# Residue replacements in a minibinder against phosphoglycerate mutase

The target was 2,3-diphosphoglycerate-dependent phosphoglycerate mutase from Lactobacillaceae.

Target sequence: MKTITAYFVRHGQTMLNRYNKVQGWIDSPLTDKGINDAISAGKRLAGIDFAAAFSSDSGRAIETTRLALKQNPHNMHIVSYQLPELREQCHGYFEGNDLSQMWQFVGEQVQTTTESGIMGKFGLEKARDLIHQADLYHDAEDNNMFWTRLDRGFQKLLENSNDGDNIMVVSHGNTIRSIISRYAPELDQGIPTQNGSITKIILSEPQELKIEYFNKLD

Starting binder sequence: SKEIKEIIKELKKYKKIYKDNLERSKRFLKTTNEPKDKEMVKKLKKALREVKFKIKLYIFLLKAQ

Predicted starting complex, target first:
Amino acid sequence: MKTITAYFVRHGQTMLNRYNKVQGWIDSPLTDKGINDAISAGKRLAGIDFAAAFSSDSGRAIETTRLALKQNPHNMHIVSYQLPELREQCHGYFEGNDLSQMWQFVGEQVQTTTESGIMGKFGLEKARDLIHQADLYHDAEDNNMFWTRLDRGFQKLLENSNDGDNIMVVSHGNTIRSIISRYAPELDQGIPTQNGSITKIILSEPQELKIEYFNKLD
Amino acid sequence: SKEIKEIIKELKKYKKIYKDNLERSKRFLKTTNEPKDKEMVKKLKKALREVKFKIKLYIFLLKAQ
């Protein structure tokens, strides 16, 4: 049974993060803090000889991977790969909108107009469906679309790794929190996954996940 | 000498790394068929050839002592 250790990193802070804008499939540059988030994550992982690095194909994830690997003495031989399956959730029409305004609009369906209210009442997976339902263009991912591709992402990590490998995986805040919500909900503290945080996941065939730690910054 | 033997050992470590990377990149290319992934395979093939040549050179130097 193949088992690998995946160190998931949420990309560094971006301009759209700083402005509290919805950012899924759209992208923006890392801020100065975001560059430091990536460097700090890289330094915390520098003791690991990664067999490979994977990221989503978003520029913010690619740049975070580049900056983090520069801190690793093994960088010369670590190849990085991009997987669209590791993207943040697509919010469709809401991409680029004020985050609070998206939740206000989505929450009118269910008379609960804040992110914390919607997440508390319905949970993350149903909240995703509510965003999909509110999207007039029907481009936002529902929960089934999101998990179908993320499950394929895990399969690609296993297929492209050898037993015992350590891999770096740069992904996104809600994607990492979604993994925790499904596989280790007791670790969800009700706060977002922090930029530059590390979540250590033991991934085994066919798809068994053991979360060693979540949302670690030290 | 001891120095040449250590260089050969290090080069064999890199040979294994480049071979593993090449196999992974070939698998990945089959799923993506992207120009950037083709270029990575080409780069790794070159690196593997170069390290194999260096190993042969240092083995020759070791035998010439």
């Amino acid at each position: 049974m193949k088992t690998i250790t995946a160190y998931f990193v949420r990309h560094g802070q971006t301009m759209l993060n700083r402005y509290n804008k919805v950012q899924g499939w759209i992208d923006s540059p890392l801020t100065d803090k975001g560059i430091n988030d990536a460097i700090s994550a890289g330094k915390r992982l520098a003791g690991i000889d990664f067999a490979a690095a994977f990221s989503s194909d978003s520029g913010r994830a690619i740049e975070t991977t580049r900056l983090a690997l520069k801190q690793n003495p093994h960088n010369m031989h670590i190849v990085s790969y991009q997987l669209p399956e590791l993207r943040e959730q697509c919010h469709g029409y809401f991409e680029g909108n004020d985050l609070s305004q998206m939740w206000q609009f989505v929450g009118e369906q269910v008379q609960t107009t804040t992110e914390s209210g919607i997440m508390g009442k319905f949970g993350l997976e149903k909240a995703r469906d509510l965003i999909h339902q509110a999207d007039l263009y029907h481009d936002a991912e529902d929960n089934n679309m999101f998990w179908t591709r993320l499950d394929r992402g895990f399969q690609k990590l296993l297929e492209n790794s050898n037993d015992g490998d350590n891999i770096m995986v740069v992904s996104h805040g809600n994607t990492i929190r979604s993994i925790i919500s499904r596989y280790a909900p007791e670790l969800d503290q009700g706060i977002p996954t922090q930029n530059g945080s590390i979540t250590k996941i033991i991934l085994s065939e066919p798809q068994e996940l053991k979360i060693e730690y979540f949302n670690k910054l030290d | 000498s001891k120095e040449i033997k250590e260089i050969i050992k290090e080069l064999k470590k890199y040979k294994k790394i480049y071979k593993d990377n090449l196999e992974r990149s070939k698998r990945f290319l089959k799923t993506t068929n992207e120009p950037k992934d083709k270029e990575m395979v080409k780069k790794l093939k070159k690196a593997l050839r170069e390290v194999k040549f260096k190993i042969k050179l240092y083995i020759f130097l070791l035998k010439a002592q």

All structures and changes in binding were computational predictions, and none was verified by experiment.

## Trial 1: Y18→D

Y18, in helix 1 of the starting binder, had no consistent contact with the target. The replacement Y18→D was computed to be favorable and was carried forward as the baseline, the design against which the next trial was judged. The aspartate made no lasting contact either, so the contacts did not explain the benefit of exchanging a large aromatic ring for a short acidic side chain.

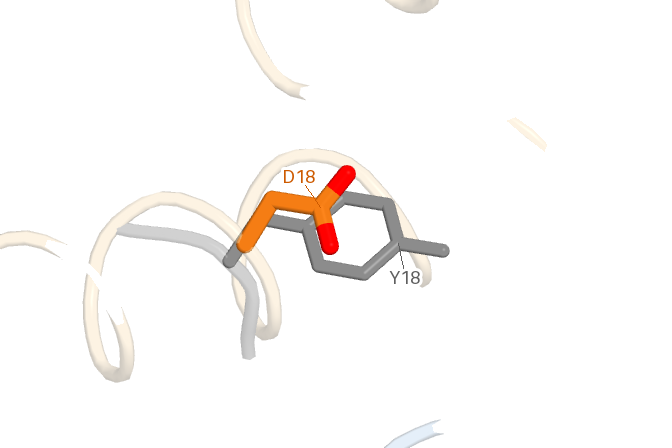
Y18→D, with the old side chain in gray and the new one in orange; target residues, blue in the close-ups, were here too distant to be drawn. The close-ups each come from a single predicted structure, whose polar contacts are dashed; a bond that most other predictions lack is treated as absent in the text.

## Trial 2: K13→M/L44→V

Binder K13, in helix 1, had no regular target partner, while L44, in helix 2, grazed target V79. Together, K13→M/L44→V were computed to be favorable, and both joined D18 in the baseline.

M13 brushed target H74, and V44 kept the faint contact with V79. Elsewhere, binder Y14 now packed against and hydrogen-bonded to target H74, and binder D18 gained a hydrogen bond to target H77. Binder I17 lost its packing on H77, and binder S25 its hydrogen bond to target Y81. The benefit may have come from closer engagement of the target histidines, but could not be assigned to either replacement alone.

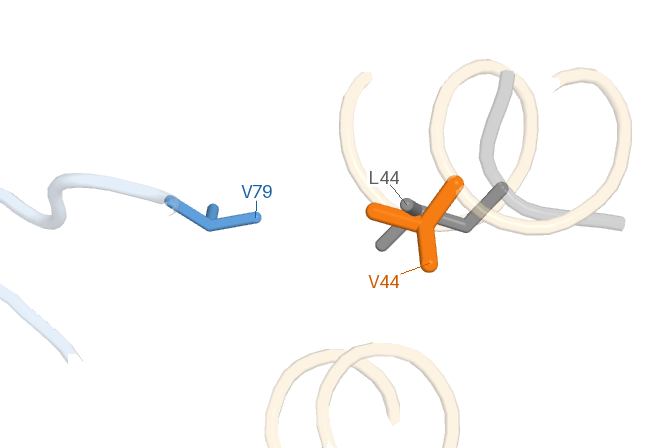
The binder replacement L44→V beside target V79.

## Trial 3: N21→S

In helix 1, binder N21 hydrogen-bonded to the backbone of target H77 and rested against target V79. The computed effect of N21→S was roughly neutral, and the baseline was kept. The shorter serine only skimmed target A51, H77, V79 and Y81. Binder S25 traded packing on Y81 for a hydrogen bond, binder F28 lost its packing on target F54, and binder D20 lay near the like-charged target D165. The restored hydrogen bond may have offset the losses.

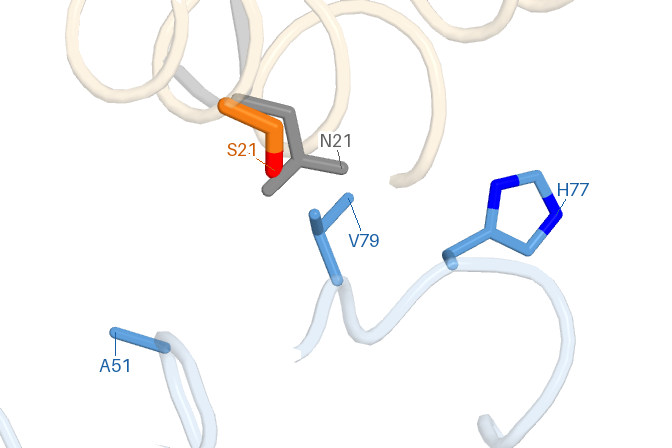
N21→S with target residues A51, H77 and V79.

## Trial 4: T31→S

T31→S removed a methyl group from a helix 1 residue in glancing contact with target K156, E159 and N160. Predicted binding was essentially unchanged, and the replacement was not adopted. S31 had no persistent contact, and binder F28 no longer packed against target F54. The threonine's marginal contacts therefore appeared to contribute little.

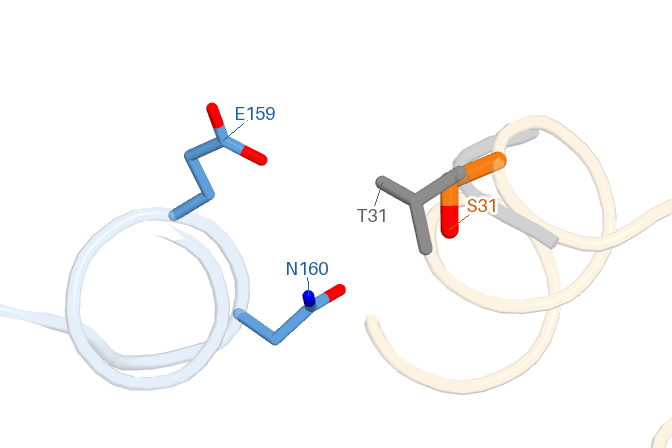
T31→S alongside target E159 and N160.

## Trial 5: S25→A/K36→N

Binder S25, in helix 1, lay against target Y81, and binder K36, in helix 2, against target Q82. S25→A/K36→N was computed to be unfavorable relative to the baseline. A25 made a backbone hydrogen bond with Y81, but N36 had no stable contact, and the packing of binder F28 on target F54 disappeared. Since that packing was also lost in the neutral trials, the shorter reach of asparagine or the missing serine hydroxyl seemed a likelier cause.

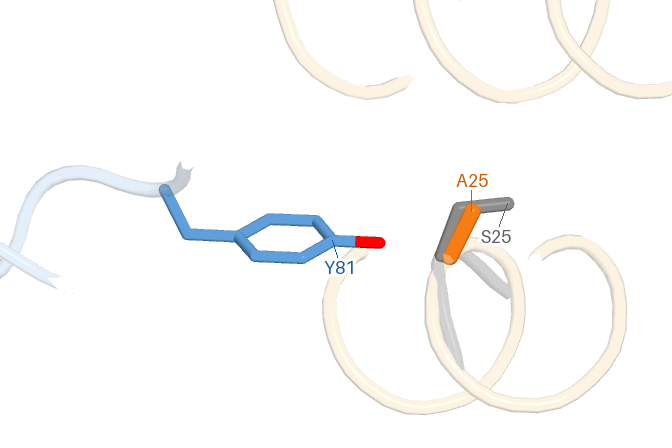
S25→A next to target Y81.

## Trial 6: R24→H/R27→E

These replacements altered two arginines of helix 1. R24 hydrogen-bonded to the backbones of target A51 and N160, packed against target A51, A52, Y81 and N160, and formed a salt bridge with target D165. R27 hydrogen-bonded to the backbone of target E159.

The pair was computed to be strongly unfavorable, and the binder could not be placed reliably on the target. Histidine is shorter than arginine and mostly uncharged, while glutamate would bring negative charge toward E159. Either could have disrupted this acidic part of the site.

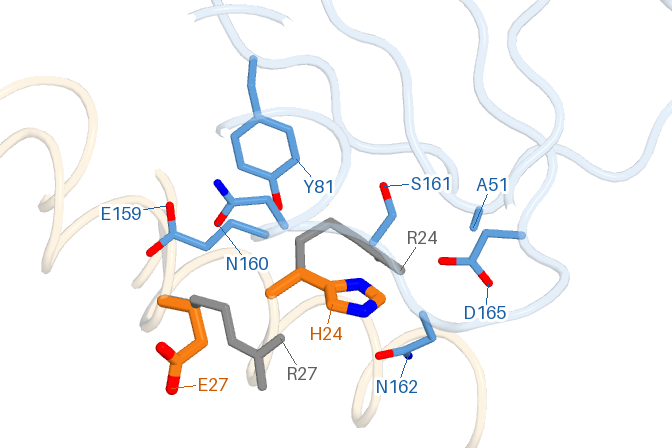
R24→H/R27→E superimposed on the baseline pose, with target A51, Y81, E159, N160, S161, N162 and D165.

## Trial 7: Y14→R/F28→Y

Binder Y14 hydrogen-bonded to target H74 and lay against both H74 and H77. Farther along helix 1, F28 nestled among target F54, Y81, L83 and N160, with a backbone hydrogen bond to N160. The computed effect of Y14→R/F28→Y was large and unfavorable, with no dependable bound structure. Arginine may have matched the histidine rings poorly, or the added hydroxyl at position 28 may have been costly to bury in a largely nonpolar patch. The trial did not separate these possibilities.

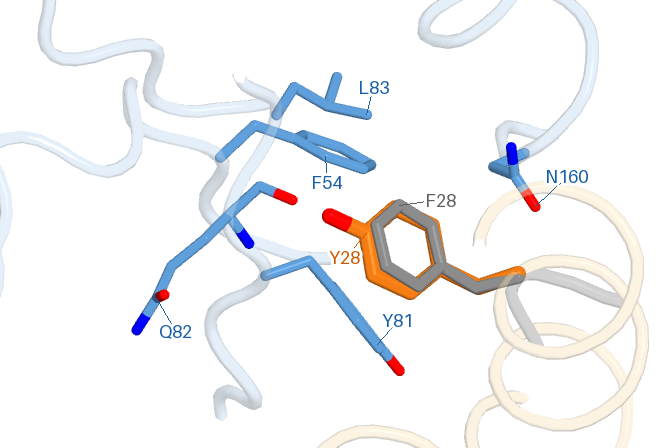
F28→Y overlaid on the baseline pose, among target F54, Y81, Q82, L83 and N160.

## Trial 8: R24→M

R24→M changed only the binder arginine that linked target D165 with the backbones of A51 and N160. It was computed to be highly unfavorable, leaving the binder's position uncertain. Methionine is long and flexible but has neither a charge nor a side-chain hydrogen-bond donor, which suggested that nonpolar packing alone could not stand in for arginine.

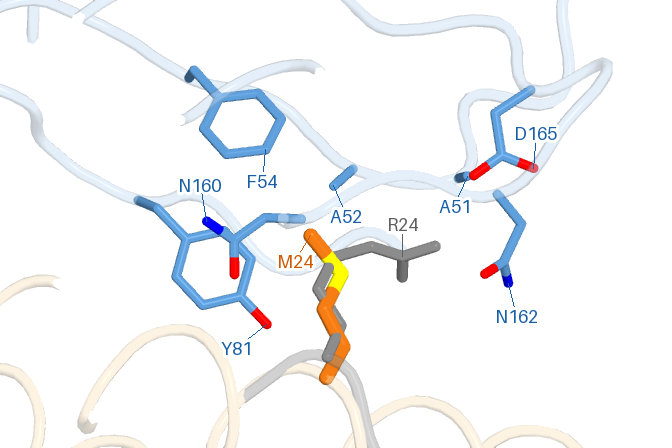
R24→M with target A51, A52, F54, Y81, N160, N162 and D165.

## Trial 9: D18→L

In the baseline, binder D18 formed a hydrogen bond with target H77. For D18→L, the computed change was sharply unfavorable, and no well-defined complex emerged. Leucine resembles aspartate in its branched shape, but its side chain cannot hydrogen-bond. It probably removed the link to H77 while placing a hydrophobic group in polar surroundings.

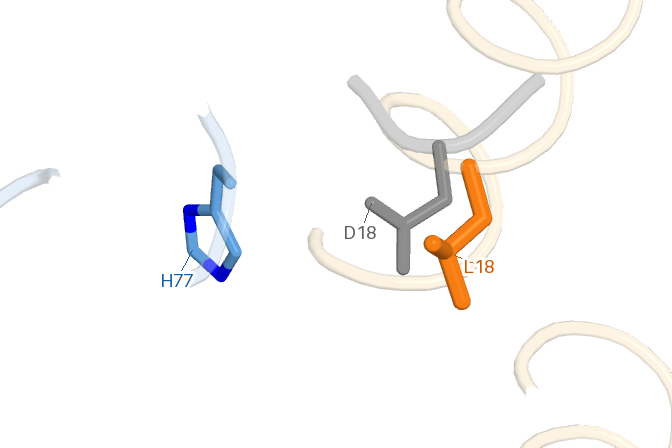
D18→L beside target H77.

## Trial 10: R24→W/F28→N

Binder R24 and F28, a helical turn apart, both touched target Y81 and N160, with R24 also reaching D165 and F28 reaching F54 and L83. R24→W/F28→N was computed to be very unfavorable. No trustworthy pose was available for reading new contacts. A rigid, neutral tryptophan presumably could not reproduce the arginine's polar network, and a small, polar asparagine would cover little of the hydrophobic patch.

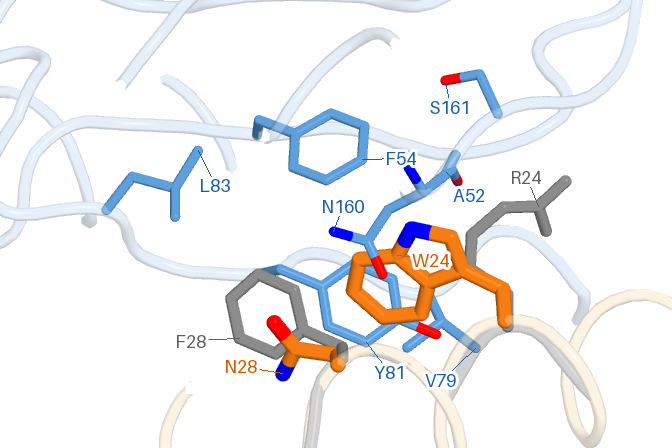
R24→W/F28→N placed on the baseline pose, with target A52, F54, V79, Y81, L83, N160 and S161.

## Trial 11: F28→Y/K36→Q

The ring of binder F28 sat against target F54, Y81, L83 and N160, while K36 reached from helix 2 to target Q82. F28→Y/K36→Q was computed to be strongly unfavorable, and the binding arrangement was unresolved. Both variants containing Y28 had thus fared badly with different accompanying replacements. This pointed to poor tolerance of the hydroxyl, although neither variant isolated it.

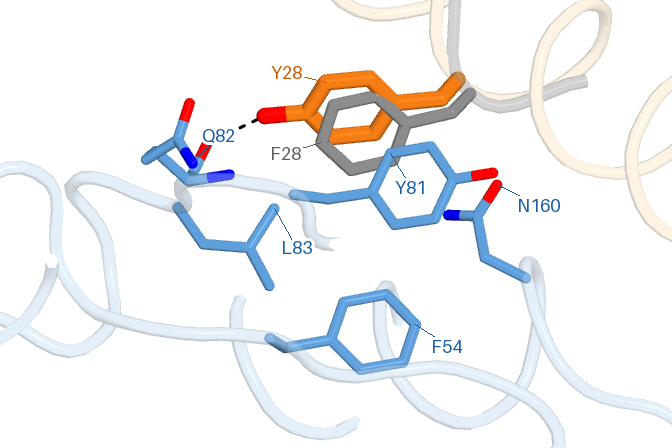
F28→Y with target F54, Y81, Q82, L83 and N160.

## Trial 12: F28→H/T31→N

Binder F28 covered the patch around target F54, Y81 and L83, and nearby T31 lightly met target K156, E159 and N160. A large unfavorable change was computed for F28→H/T31→N, with no convincing placement of the binder. Histidine retains a flat ring but is smaller and more polar than phenylalanine, so it may have suited the patch poorly. A contribution from N31 could not be excluded.

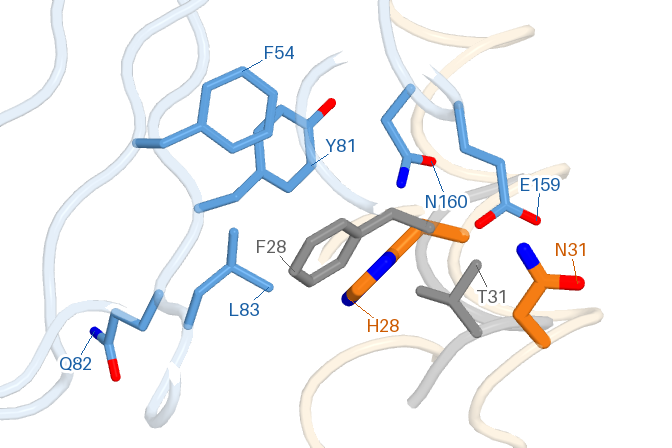
F28→H/T31→N superimposed on the baseline pose, with target F54, Y81, Q82, L83, E159 and N160.

## Trial 13: D20→N/N21→F

In helix 1, binder D20 hydrogen-bonded to target N162, and its neighbor N21 engaged the backbone of target H77 and packed against V79. D20→N/N21→F was computed to be highly unfavorable and gave no reliable complex. Because position 21 had accepted the smaller serine, crowding by phenylalanine was a plausible cause, though the loss of charge at position 20 might also have mattered.

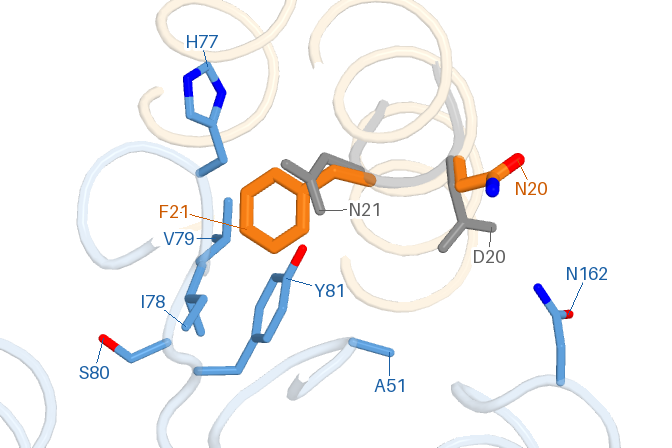
D20→N/N21→F overlaid on the baseline pose, with target A51, H77, I78, V79, S80, Y81 and N162.

## Trial 14: D18→S

D18→S exchanged the binder carboxylate that hydrogen-bonded to target H77 for a hydroxyl. This replacement was computed to be unfavorable. S18 made no sustained contact, and binder Y14 lost both its hydrogen bond and its packing with target H74. Serine was probably too short to reach H77, and the accompanying losses suggested that D18 helped to seat this stretch of helix. The predicted penalty was milder than with leucine, perhaps because serine remained polar.

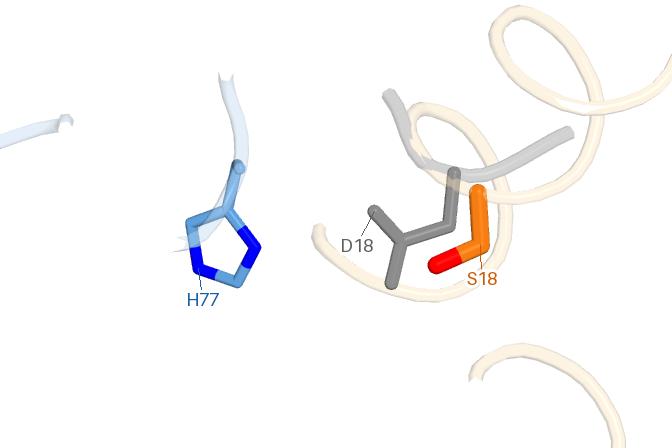
D18→S next to target H77.

## Trial 15: S25→F

The small side chain of binder S25 fitted against target Y81. S25→F was computed to be very unfavorable. The binder was modelled in a different pose, with F25 lying against target Y93, F105 and L136. There was probably no room for the ring beside Y81, and the hydrophobic contacts found elsewhere evidently did not compensate for the original interface.

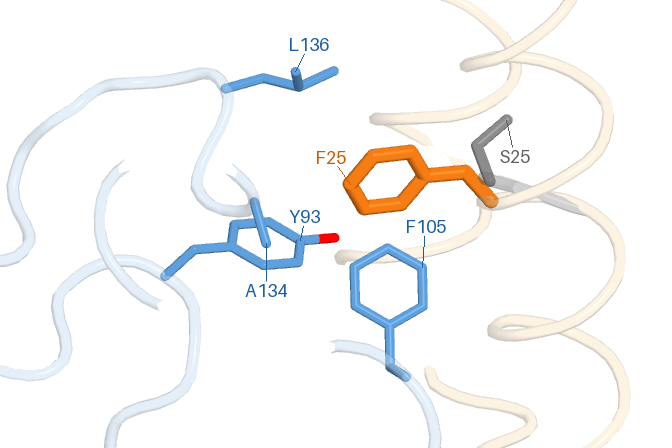
S25→F, with the baseline binder superimposed on the variant's pose and target Y93, F105, A134 and L136 drawn.

## Trial 16: Y14→N/S25→K

Binder Y14 engaged target H74 and H77, while S25 abutted target Y81. The computed outcome of Y14→N/S25→K was strongly unfavorable, and the binder's orientation could not be established. Asparagine lacks the broad ring surface that met the histidines, and lysine may have been too large for position 25, as phenylalanine appeared to be. Their separate effects were unknown.

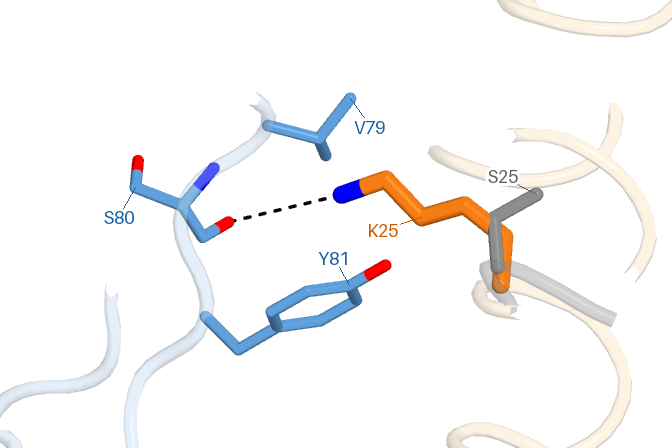
S25→K with target V79, S80 and Y81.

## Trial 17: R24→S

Binder R24 stretched across target A51, A52, Y81 and N160 and paired with D165. Shortening it by R24→S was computed to be sharply unfavorable, and no credible bound arrangement remained. Serine can donate a hydrogen bond, but probably could not reach the target backbone, and it offered no charge and little packing surface.

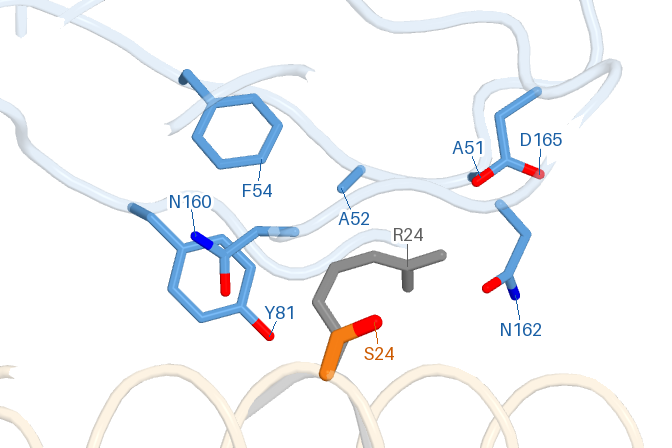
R24→S placed on the baseline pose, with target A51, A52, F54, Y81, N160, N162 and D165.

## Trial 18: R24→K

R24→K substituted another basic residue for the binder arginine that paired with target D165 and hydrogen-bonded to the backbones of A51 and N160. It was computed to be strongly unfavorable, with no secure pose. Positive charge alone therefore seemed insufficient. The flat guanidinium group of arginine spreads its hydrogen-bond donors more widely than the amine of lysine, and probably bridged partners that lysine could not engage together.

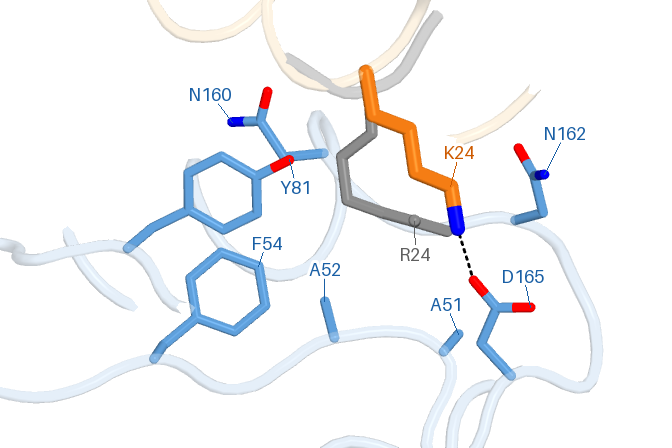
R24→K among target A51, A52, F54, Y81, N160, N162 and D165.

## Final design and preferences of the target

The best design was the baseline established in trial 2, carrying K13→M/Y18→D/L44→V. Relative to the start, this combination was computed to be strongly favorable, and its interface was predicted with confidence.

Final binder sequence: SKEIKEIIKELKMYKKIDKDNLERSKRFLKTTNEPKDKEMVKKVKKALREVKFKIKLYIFLLKAQ

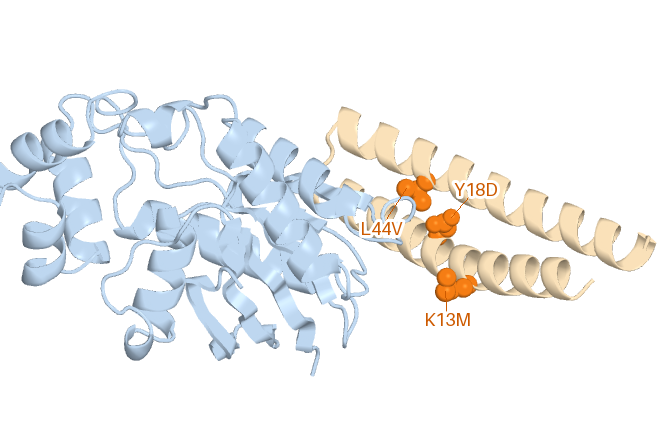
The final complex, with the target in pale blue, the binder in pale orange and side chains differing from the start as orange spheres.

The predictions favored an interface carried by binder helix 1, with helix 2 adding K36 against target Q82 and M40 against target V79. The clearest preference was for arginine at binder position 24, joining target D165 to the backbones of A51 and N160. Aspartate was preferred at position 18, facing target H77. Evidence from paired replacements also supported phenylalanine at position 28, on target F54, Y81 and L83, and tyrosine at position 14, against target H74 and H77. Small side chains suited positions 21 (asparagine or serine) and 25 (serine), while position 31 accepted threonine or serine. The predicted gains came from replacing residues that had little or no target contact.

The predictions argued against replacing binder R24, even with lysine, against leucine or serine at position 18, and against bulk at position 25. Less conclusively, they disfavored a large ring at position 21, loss of the ring at position 14 and added polarity at position 28.